# Exploring a minibinder against a DUF4440 protein

The target is a DUF4440 domain-containing protein from Gammaproteobacteria.

Target sequence: MVSHTSKLCLQEAVNAASLQWQDAFNDGDARACAALYEEDAIMHAIPFGIYCGRETIQSFWQQLIKDGFSDITYLNTNIKVINEQQAVLTANWIMNKASGVIHKEMWVKQDDGSVKLSEDHFEAV

Starting minibinder: QPPGDLSFEEFRAIFREHFQRDFDEEELEDLRELWRELAAAPEGEQAIAFPIARWRFLRILRERQ

Predicted structure:
């Protein structure tokens, strides 16, 4: 059973990490974006493709930044705690030159208490 | 040769097949600019850059509709 306090702590950690990712992207720091993914994370990026592993995910964000995409903001964010170690985030997002949806961000608690993405499933419109 | 070392005509042919049509002169100029940007990318990054360029061109075509 997930306690009320444990659920709130995980939600707060995921919200903070999501904002950290947004700040990193908006700073043009693809390495910092990728640092929020597990080493073997899988990113389903519609319509671009499927990107496996932190290094490849970093390259994707670096390319998008290089192409002039910036100023991402998440809208209507919802964080659902699944268990003591996992939470799912959904949202809409907008950027300077794009918009889309977050179908699923699976955030996983790490041994050091931080959270990282094991799966990122989003769609650009 | 790396996958991203394509002539413009090869690049155009790939896009023509994907979109099931060729492009007018204004559209070709937009496509040529995307091709120049892709050619400037480091060789190891072009596989990631290509799907993004294709998506950007789709959006350009939609905006001209």
């Amino acid at each position: 059973m997930v306690s009320h306090t444990s659920k709130l702590c995980l939600q707060e950690a995921v919200n903070a990490a999501s904002l950290q990712w947004q700040d990193a992207f908006n700073d043009g720091d693809a390495r910092a974006c990728a640092a929020l993914y597990e080493e073997d994370a899988i990113m389903h990026a519609i319509p671009f493709g499927i990107y496996c592993g932190r290094e490849t995910i970093q390259s994707f964000w670096q390319q998008l930044i290089k192409d002039g995409f910036s100023d991402i903001t998440y809208l209507n964010t919802n964080i659902k705690v699944i268990n003591e170690q996992q939470a799912v985030l959904t949202a809409n997002w907008i950027m300077n030159k794009a918009s889309g949806v977050i179908h699923k961000e699976m955030w996983v608690k790490q041994d050091d208490g931080s959270v990282k993405l094991s799966e990122d499933h989003f769609e650009a419109v | 040769q790396p996958p991203g070392d394509l002539s413009f005509e090869e690049f155009r042919a790939i896009f023509r097949e994907h979109f099931q049509r060729d492009f007018d002169e204004e559209e070709l100029e937009d496509l040529r600019e995307l091709w120049r940007e892709l050619a400037a990318a480091p060789e190891g990054e072009q596989a990631i850059a290509f799907p993004i360029a294709r998506w950007r061109f789709l959006r350009i075509l939609r905006e001209r509709q």

All structures and outcomes here are computed predictions; none comes from an experiment.

## Step 1: methionine in place of Glu45, valine in place of Ile48, lysine in place of Arg59

All three sit on the binder's third helix. Glu45 grazes the target's Gln63, Ile48 rests against its Ser59, Phe60 and Gln63, and Arg59 hydrogen-bonds to its Lys97 backbone.

Predicted affinity is about the same, so the starting design remains the reference. Val48 keeps the same partners, Met45 meets the target's Ser59, and Lys59 loses the hydrogen bond. Small gains and losses may cancel.

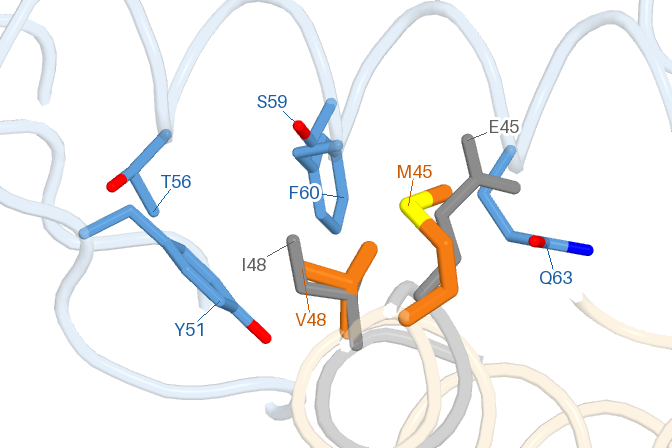
Valine in place of Ile48 and methionine in place of Glu45 near the target's Ser59, Phe60 and Gln63, with old side chains gray, new ones orange and target residues blue. These views use one predicted model apiece and draw its polar contacts as dashes; the description keeps to bonds found in a majority of the models.

## Step 2: isoleucine in place of Trp55

The binder's Trp55, also on the third helix, lies against a nonpolar patch formed by the target's Pro47, Phe48, Phe69, Ala98 and Ala124.

Predicted affinity is far lower, and the binder has no reliable placement. A short, branched side chain probably cannot cover the surface that a flat ring does.

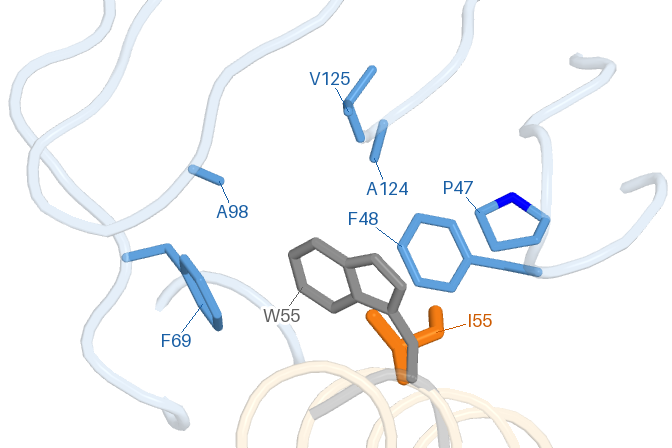
Isoleucine in place of Trp55, overlaid on the earlier pose, near the target's Phe48, Phe69 and Ala124.

## Step 3: valine in place of Ala41, methionine in place of Ile48, valine in place of Pro51

Ala41, in a binder loop, brushes the target's Lys66. Ile48 lies along the target helix bearing Phe60, and Pro51 meets the target's Phe48.

The trio gives much lower predicted affinity and an uncertain pose. Replacing proline could alter the binder's helix as well as its packing, but no single substitution can be blamed.

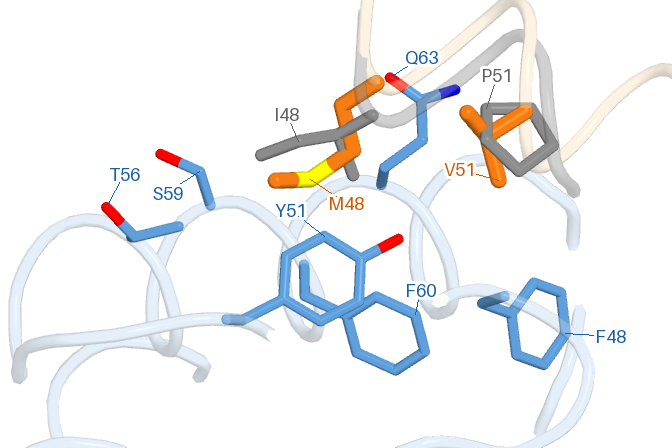
Methionine in place of Ile48 and valine in place of Pro51, with the target's Phe48, Phe60 and Gln63.

## Step 4: phenylalanine in place of Trp55

The binder's tryptophan covers the patch around the target's Phe48 and Phe69.

Predicted affinity is higher, and this design becomes the reference. Phe55 keeps all of tryptophan's partners and adds the target's Val125, while the binder's Ile52 now reaches the target's Asp67. The smaller ring probably lets the helix settle more snugly while preserving aromatic packing.

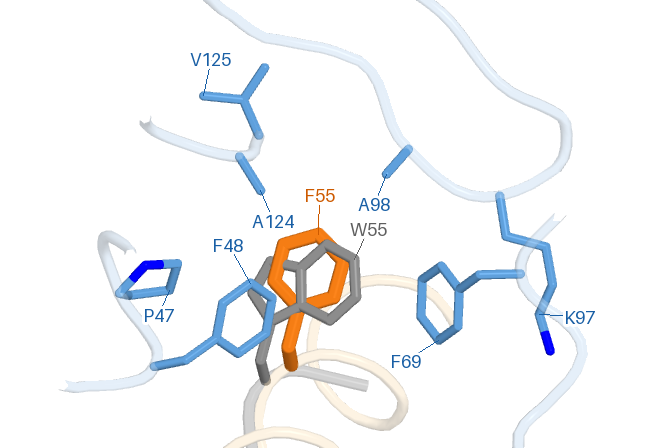
Phenylalanine in place of Trp55 among the target's Pro47, Phe48, Phe69 and Val125.

## Step 5: lysine in place of Ile48, isoleucine in place of Phe55

The binder's Ile48 contacts the target's Ser59, Phe60 and Gln63, while Phe55 occupies the nonpolar patch.

No dependable pose emerges, and predicted affinity is far lower. Isoleucine at 55 was already costly alone, so the effect of a charge at 48 stays unclear.

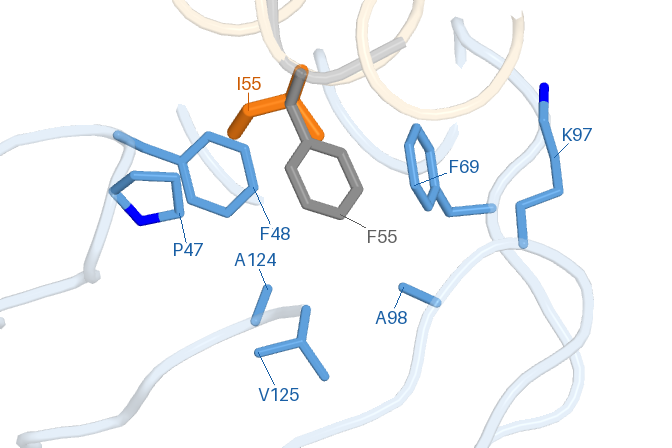
Isoleucine in place of Phe55, overlaid on the earlier pose, near the target's Phe48 and Phe69.

## Step 6: leucine in place of Phe55, tyrosine in place of Arg59

The binder's Phe55 spans the patch, and in this reference Arg59 hydrogen-bonds to the target backbone at Lys97 and Val125.

The result is much lower predicted affinity. Leu55 misses the target's Pro47 and Val125, and Tyr59 leans on its Lys97 without either bond. A new bond from the binder's Arg54 to the target's Pro47 backbone apparently cannot compensate.

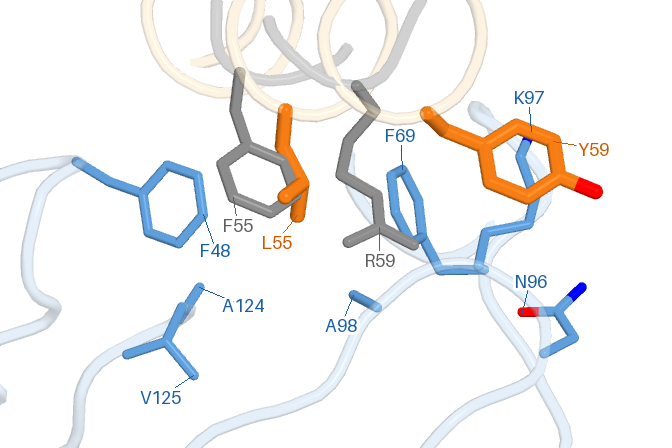
Leucine in place of Phe55 and tyrosine in place of Arg59, with the target's Phe48, Phe69 and Lys97.

## Step 7: glutamine in place of Arg62

Late in the binder's third helix, Arg62 only skims the target's Val125.

Predicted affinity is essentially unchanged, and the reference stays. Gln62 makes no lasting contact, which suggests this position contributes little.

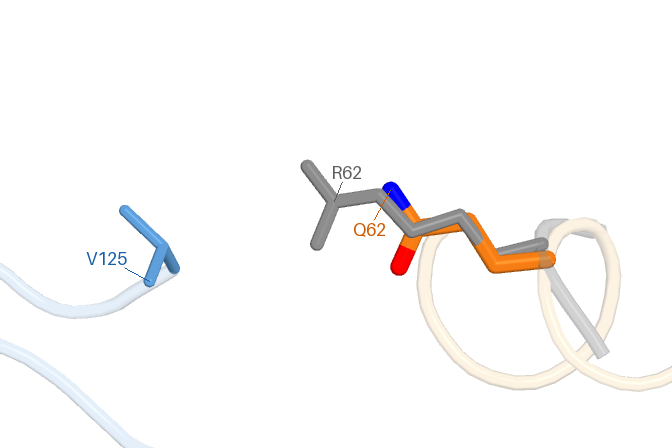
Glutamine in place of Arg62, shown with the target's Val125.

## Step 8: tyrosine in place of Ile48, valine in place of Ile52, methionine in place of Phe55

These binder residues line one face of the helix. Between Ile48 and Phe55, Ile52 touches the target's Phe48, Phe60, Gln63, Leu64 and Asp67.

Predicted affinity is far lower, with no trustworthy pose. Reshaping so much of the nonpolar face probably spoils its fit.

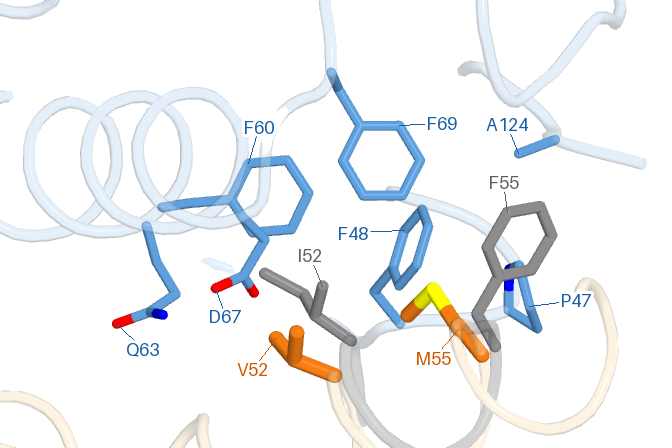
Methionine in place of Phe55 and valine in place of Ile52, overlaid on the earlier pose, near the target's Phe48, Phe60 and Phe69.

## Step 9: valine in place of Ile52, tyrosine in place of Arg56, leucine in place of Arg59

Beside the binder's central Ile52, Arg56 forms a salt bridge with the target's Asp67, touches its Phe69 and lies near its similarly charged Lys97. The binder's Arg59 bonds to the target backbone.

This combination has much lower predicted affinity, and its position on the target is unresolved. It shortens a central side chain and removes the arginines' polar links, and either could matter.

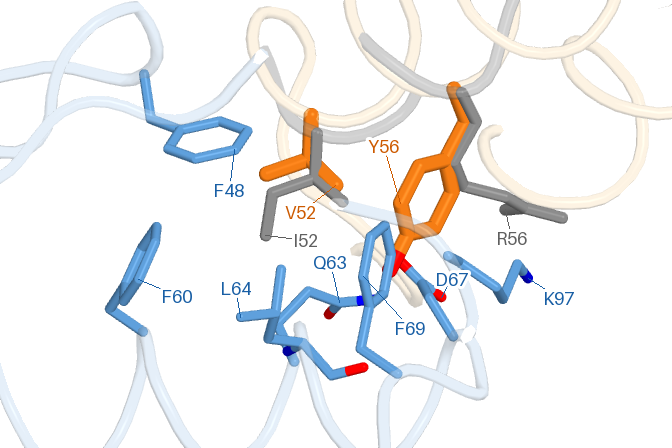
Valine in place of Ile52 and tyrosine in place of Arg56, overlaid on the earlier pose, near the target's Leu64, Asp67 and Phe69.

## Step 10: methionine in place of Phe55, tryptophan in place of Arg59

The binder's Phe55 supplies the ring on the patch, and Arg59 the backbone bonds beside it.

Predicted affinity comes out far lower. Met55 misses the target's Ala98 and Val125. Trp59 lies against the target's Lys97 and Ala98 without hydrogen bonding, although the binder's Arg62 picks up the Val125 backbone. Bulk at 59 seems not to make up for the lost ring and bonds.

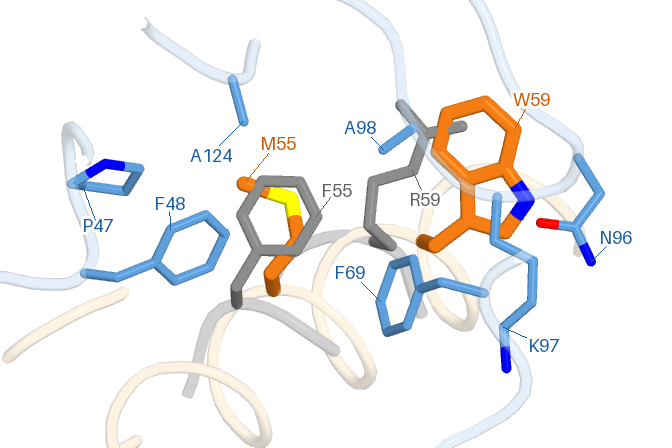
Methionine in place of Phe55 and tryptophan in place of Arg59, with the target's Phe48, Lys97 and Ala98.

## Step 11: methionine in place of Ile48, serine in place of Ala49, glutamate in place of Arg56

The binder's Ile48 and Ala49 both touch the target's Gln63, and Arg56 pairs with its Asp67.

Predicted affinity is much lower, despite new contacts. Met48 reaches the target's Tyr51, Ser49 hydrogen-bonds to its Gln63, and Glu56 forms a salt bridge with its Lys97. However, the Asp67 bridge goes, as does the bond from the binder's Arg59 to the target's Val125. An acid near Asp67 may be unfavorable, though this step does not isolate it.

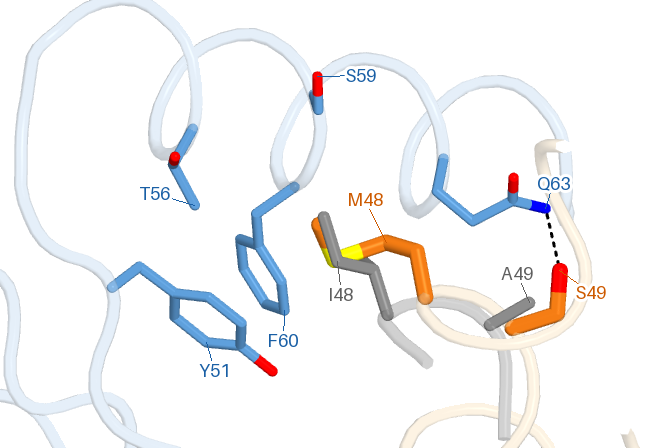
Methionine in place of Ile48 and serine in place of Ala49, with the target's Tyr51, Phe60 and Gln63.

## Step 12: aspartate in place of Glu45, glutamine in place of Arg59

The binder's Glu45 lightly contacts the target's Gln63, while Arg59 bonds to the backbone of its Lys97 and Val125.

Together they give higher predicted affinity, and both enter the reference. Asp45 remains peripheral, and Gln59 keeps only the Lys97 bond. A neutral amide can donate that bond without bringing positive charge near the lysine, which may help, but the contacts do not clearly explain the gain.

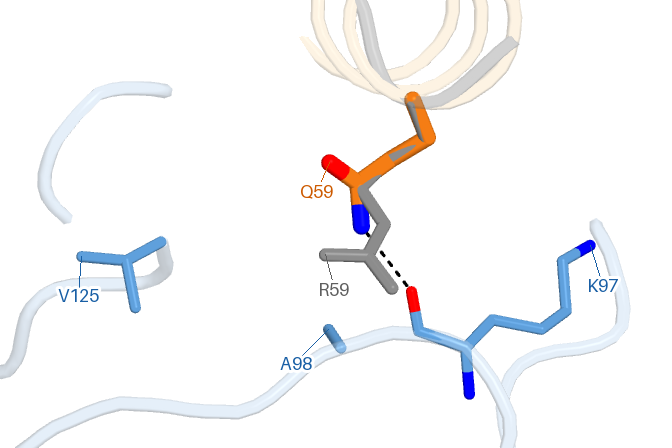
Glutamine in place of Arg59 beside the target's Lys97, Ala98 and Val125.

## Step 13: lysine in place of Ala49

The binder's small Ala49 sits against the target's Gln63.

Predicted affinity holds level, so the substitution is not kept. Lys49 touches the same glutamine, and the backbone of the binder's Ala47 bonds to the target's Tyr51. There appears to be room for a long side chain, but its charge finds no partner.

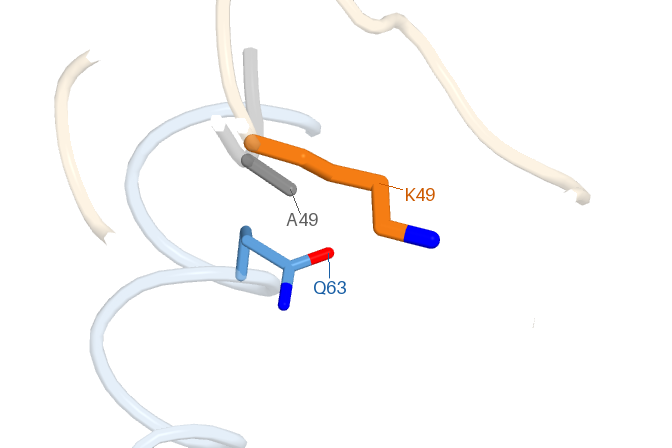
Lysine in place of Ala49 beside the target's Gln63.

## Step 14: lysine in place of Ala49, glutamine in place of Arg56, asparagine in place of Gln59

The binder's Ala49 touches the target's Gln63, Arg56 bridges to its Asp67 close to its Lys97, and Gln59 bonds to that lysine's backbone.

Predicted affinity is higher, and all three are carried forward. Lys49 takes over the salt bridge, Gln56 bonds to the target's Asp67 backbone while still touching its Phe69, and Asn59 keeps the Lys97 bond. The binder's Ile52 also reaches Phe69, and its Glu37 no longer sits near Asp67.

Lysine alone made no difference, so the benefit plausibly comes from moving the positive charge: the target's Asp67 keeps a partner while its Lys97 loses a repelling neighbor.

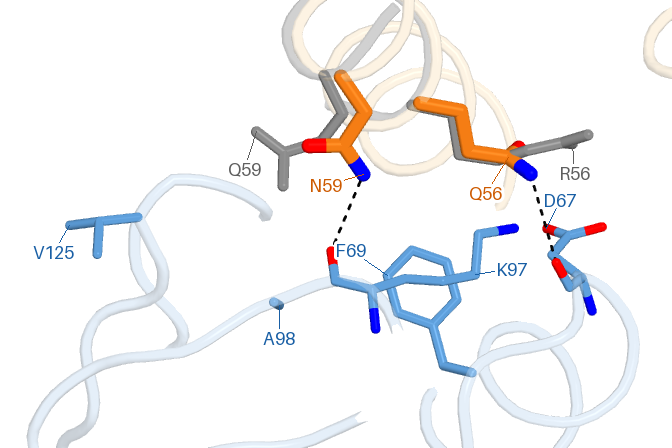
Glutamine in place of Arg56 and asparagine in place of Gln59, with the target's Asp67, Phe69 and Lys97.

## Step 15: methionine in place of Ile52 and of Phe55

Both binder residues contact the target's Phe48 and Phe69.

The pair leaves predicted affinity far lower and the pose undetermined. Methionine is nonpolar but flexible, and probably reproduces neither the branched shape nor the flat ring.

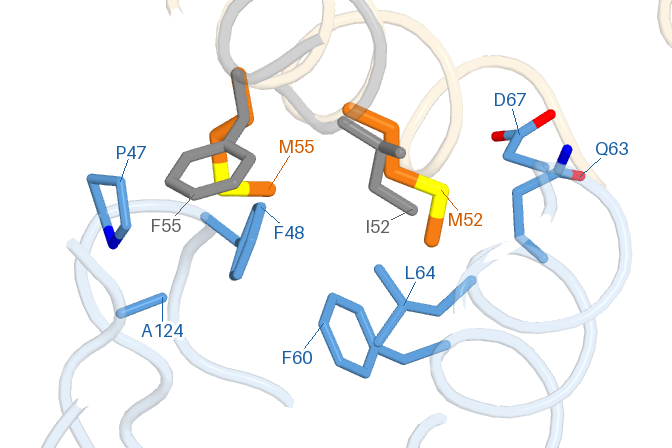
Methionine in place of Ile52 and Phe55, overlaid on the earlier pose, near the target's Phe48, Phe60 and Leu64.

## Step 16: arginine in place of Asp5, serine in place of Lys49, alanine in place of Arg54

Asp5, in a binder loop, has no stable target contact. Lys49 pairs with the target's Asp67, and Arg54 grazes its Pro47.

Predicted affinity is much lower, and no convincing pose is found. Serine cannot form the salt bridge, a plausible cause, though the other substitutions might disturb the binder itself.

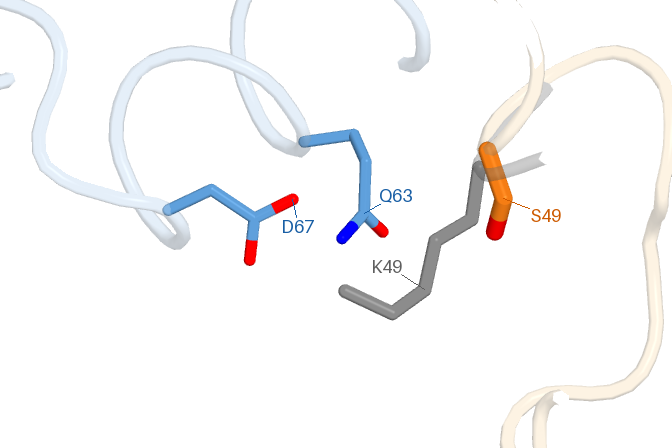
Serine in place of Lys49, with the target's Gln63 and Asp67.

## Step 17: valine in place of Ile52

The binder's Ile52 nestles among the target's Phe48, Phe60, Gln63, Leu64, Asp67 and Phe69.

With just one carbon removed, predicted affinity is far lower. Val52 falls short of the target's Phe60, Asp67 and Phe69, and the binder's Lys49 loses its salt bridge. New contacts elsewhere with the target's Tyr51 and Lys97 suggest that the helix shifts when this space is underfilled.

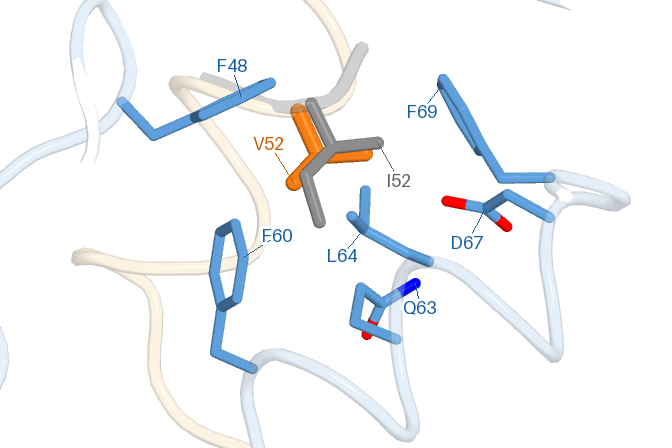
Valine in place of Ile52 among the target's Phe48, Phe60, Leu64 and Phe69.

## Step 18: proline in place of Asp45, glutamate in place of Ile48, tyrosine in place of Phe55

The binder's Asp45 brushes the target's Gln63, Ile48 lies against its Phe60 helix, and Phe55 covers the patch.

Here predicted affinity is much lower. Pro45 skims the target's Ser59, Glu48 keeps isoleucine's partners, and Tyr55 bonds to the target's Val125 backbone. The binder's Lys49 and Gln56 both lose their links to the target's Asp67. Placing a charge and a hydroxyl against nonpolar surface may be costly, but their effects cannot be separated.

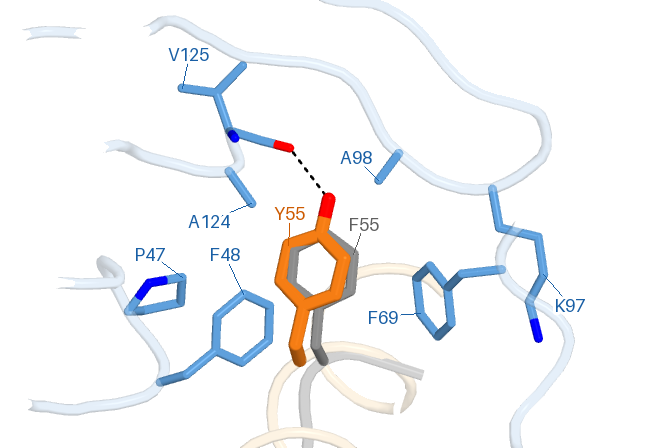
Tyrosine in place of Phe55 near the target's Phe48, Phe69 and Val125.

## Step 19: valine in place of Gln56

The binder's Gln56 bonds to the target's Asp67 backbone and touches its Phe69.

Predicted affinity is lower. Val56 retains the Phe69 contact but cannot make the hydrogen bond. The binder's Lys49 loses its salt bridge and Ile52 loses Phe69, while new contacts form with the target's Tyr51. Glutamine's bond probably helps hold its neighbors in position.

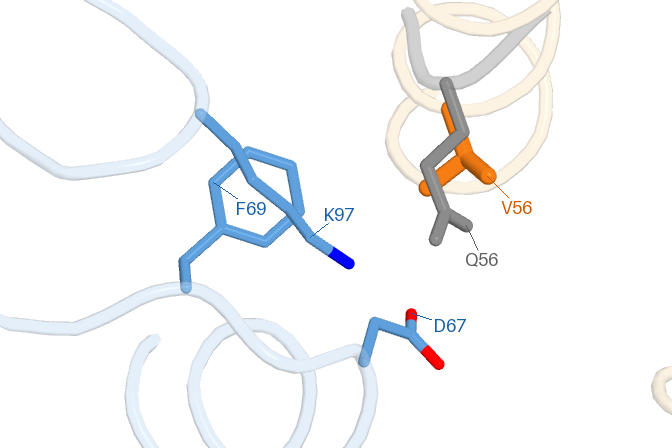
Valine in place of Gln56, with the target's Asp67, Phe69 and Lys97.

## What the predictions favor for this target

The best design is that of step 14, with a confidently modelled interface and far higher predicted affinity than the start. It carries Asp45, Lys49, Phe55, Gln56 and Asn59.

Final sequence: QPPGDLSFEEFRAIFREHFQRDFDEEELEDLRELWRELAAAPEGDQAIKFPIARFQFLNILRERQ

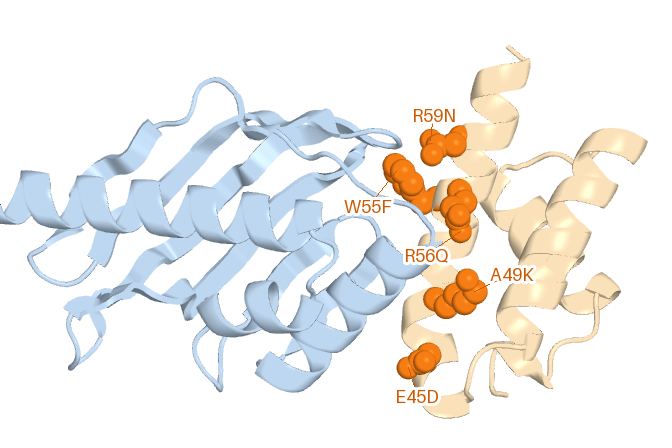
The final complex, with the target pale blue, the binder pale orange and side chains that differ from the start as orange spheres.

The predictions favor a binder helix with a closely fitted nonpolar face. Position 55 does best with phenylalanine against the target's Phe48 and Phe69, and position 52 with isoleucine, long enough to reach the target's Phe60 as well. The binder's Ile48 and Pro51 extend this face, and valine appears tolerable at 48.

Around it, the predictions favor a combination: lysine at 49 for the target's Asp67 side chain, glutamine at 56 for that residue's backbone, and a neutral amide at 59 for the target's Lys97 backbone. Binder positions 45 and 62 seem peripheral.

They argue against a nonaromatic residue at 55, a shorter one at 52, and a side chain at 56 that offers the target's Asp67 no bond. Charges at 48 and large nonpolar residues at 59 are also suspect, though they were only tried alongside other substitutions.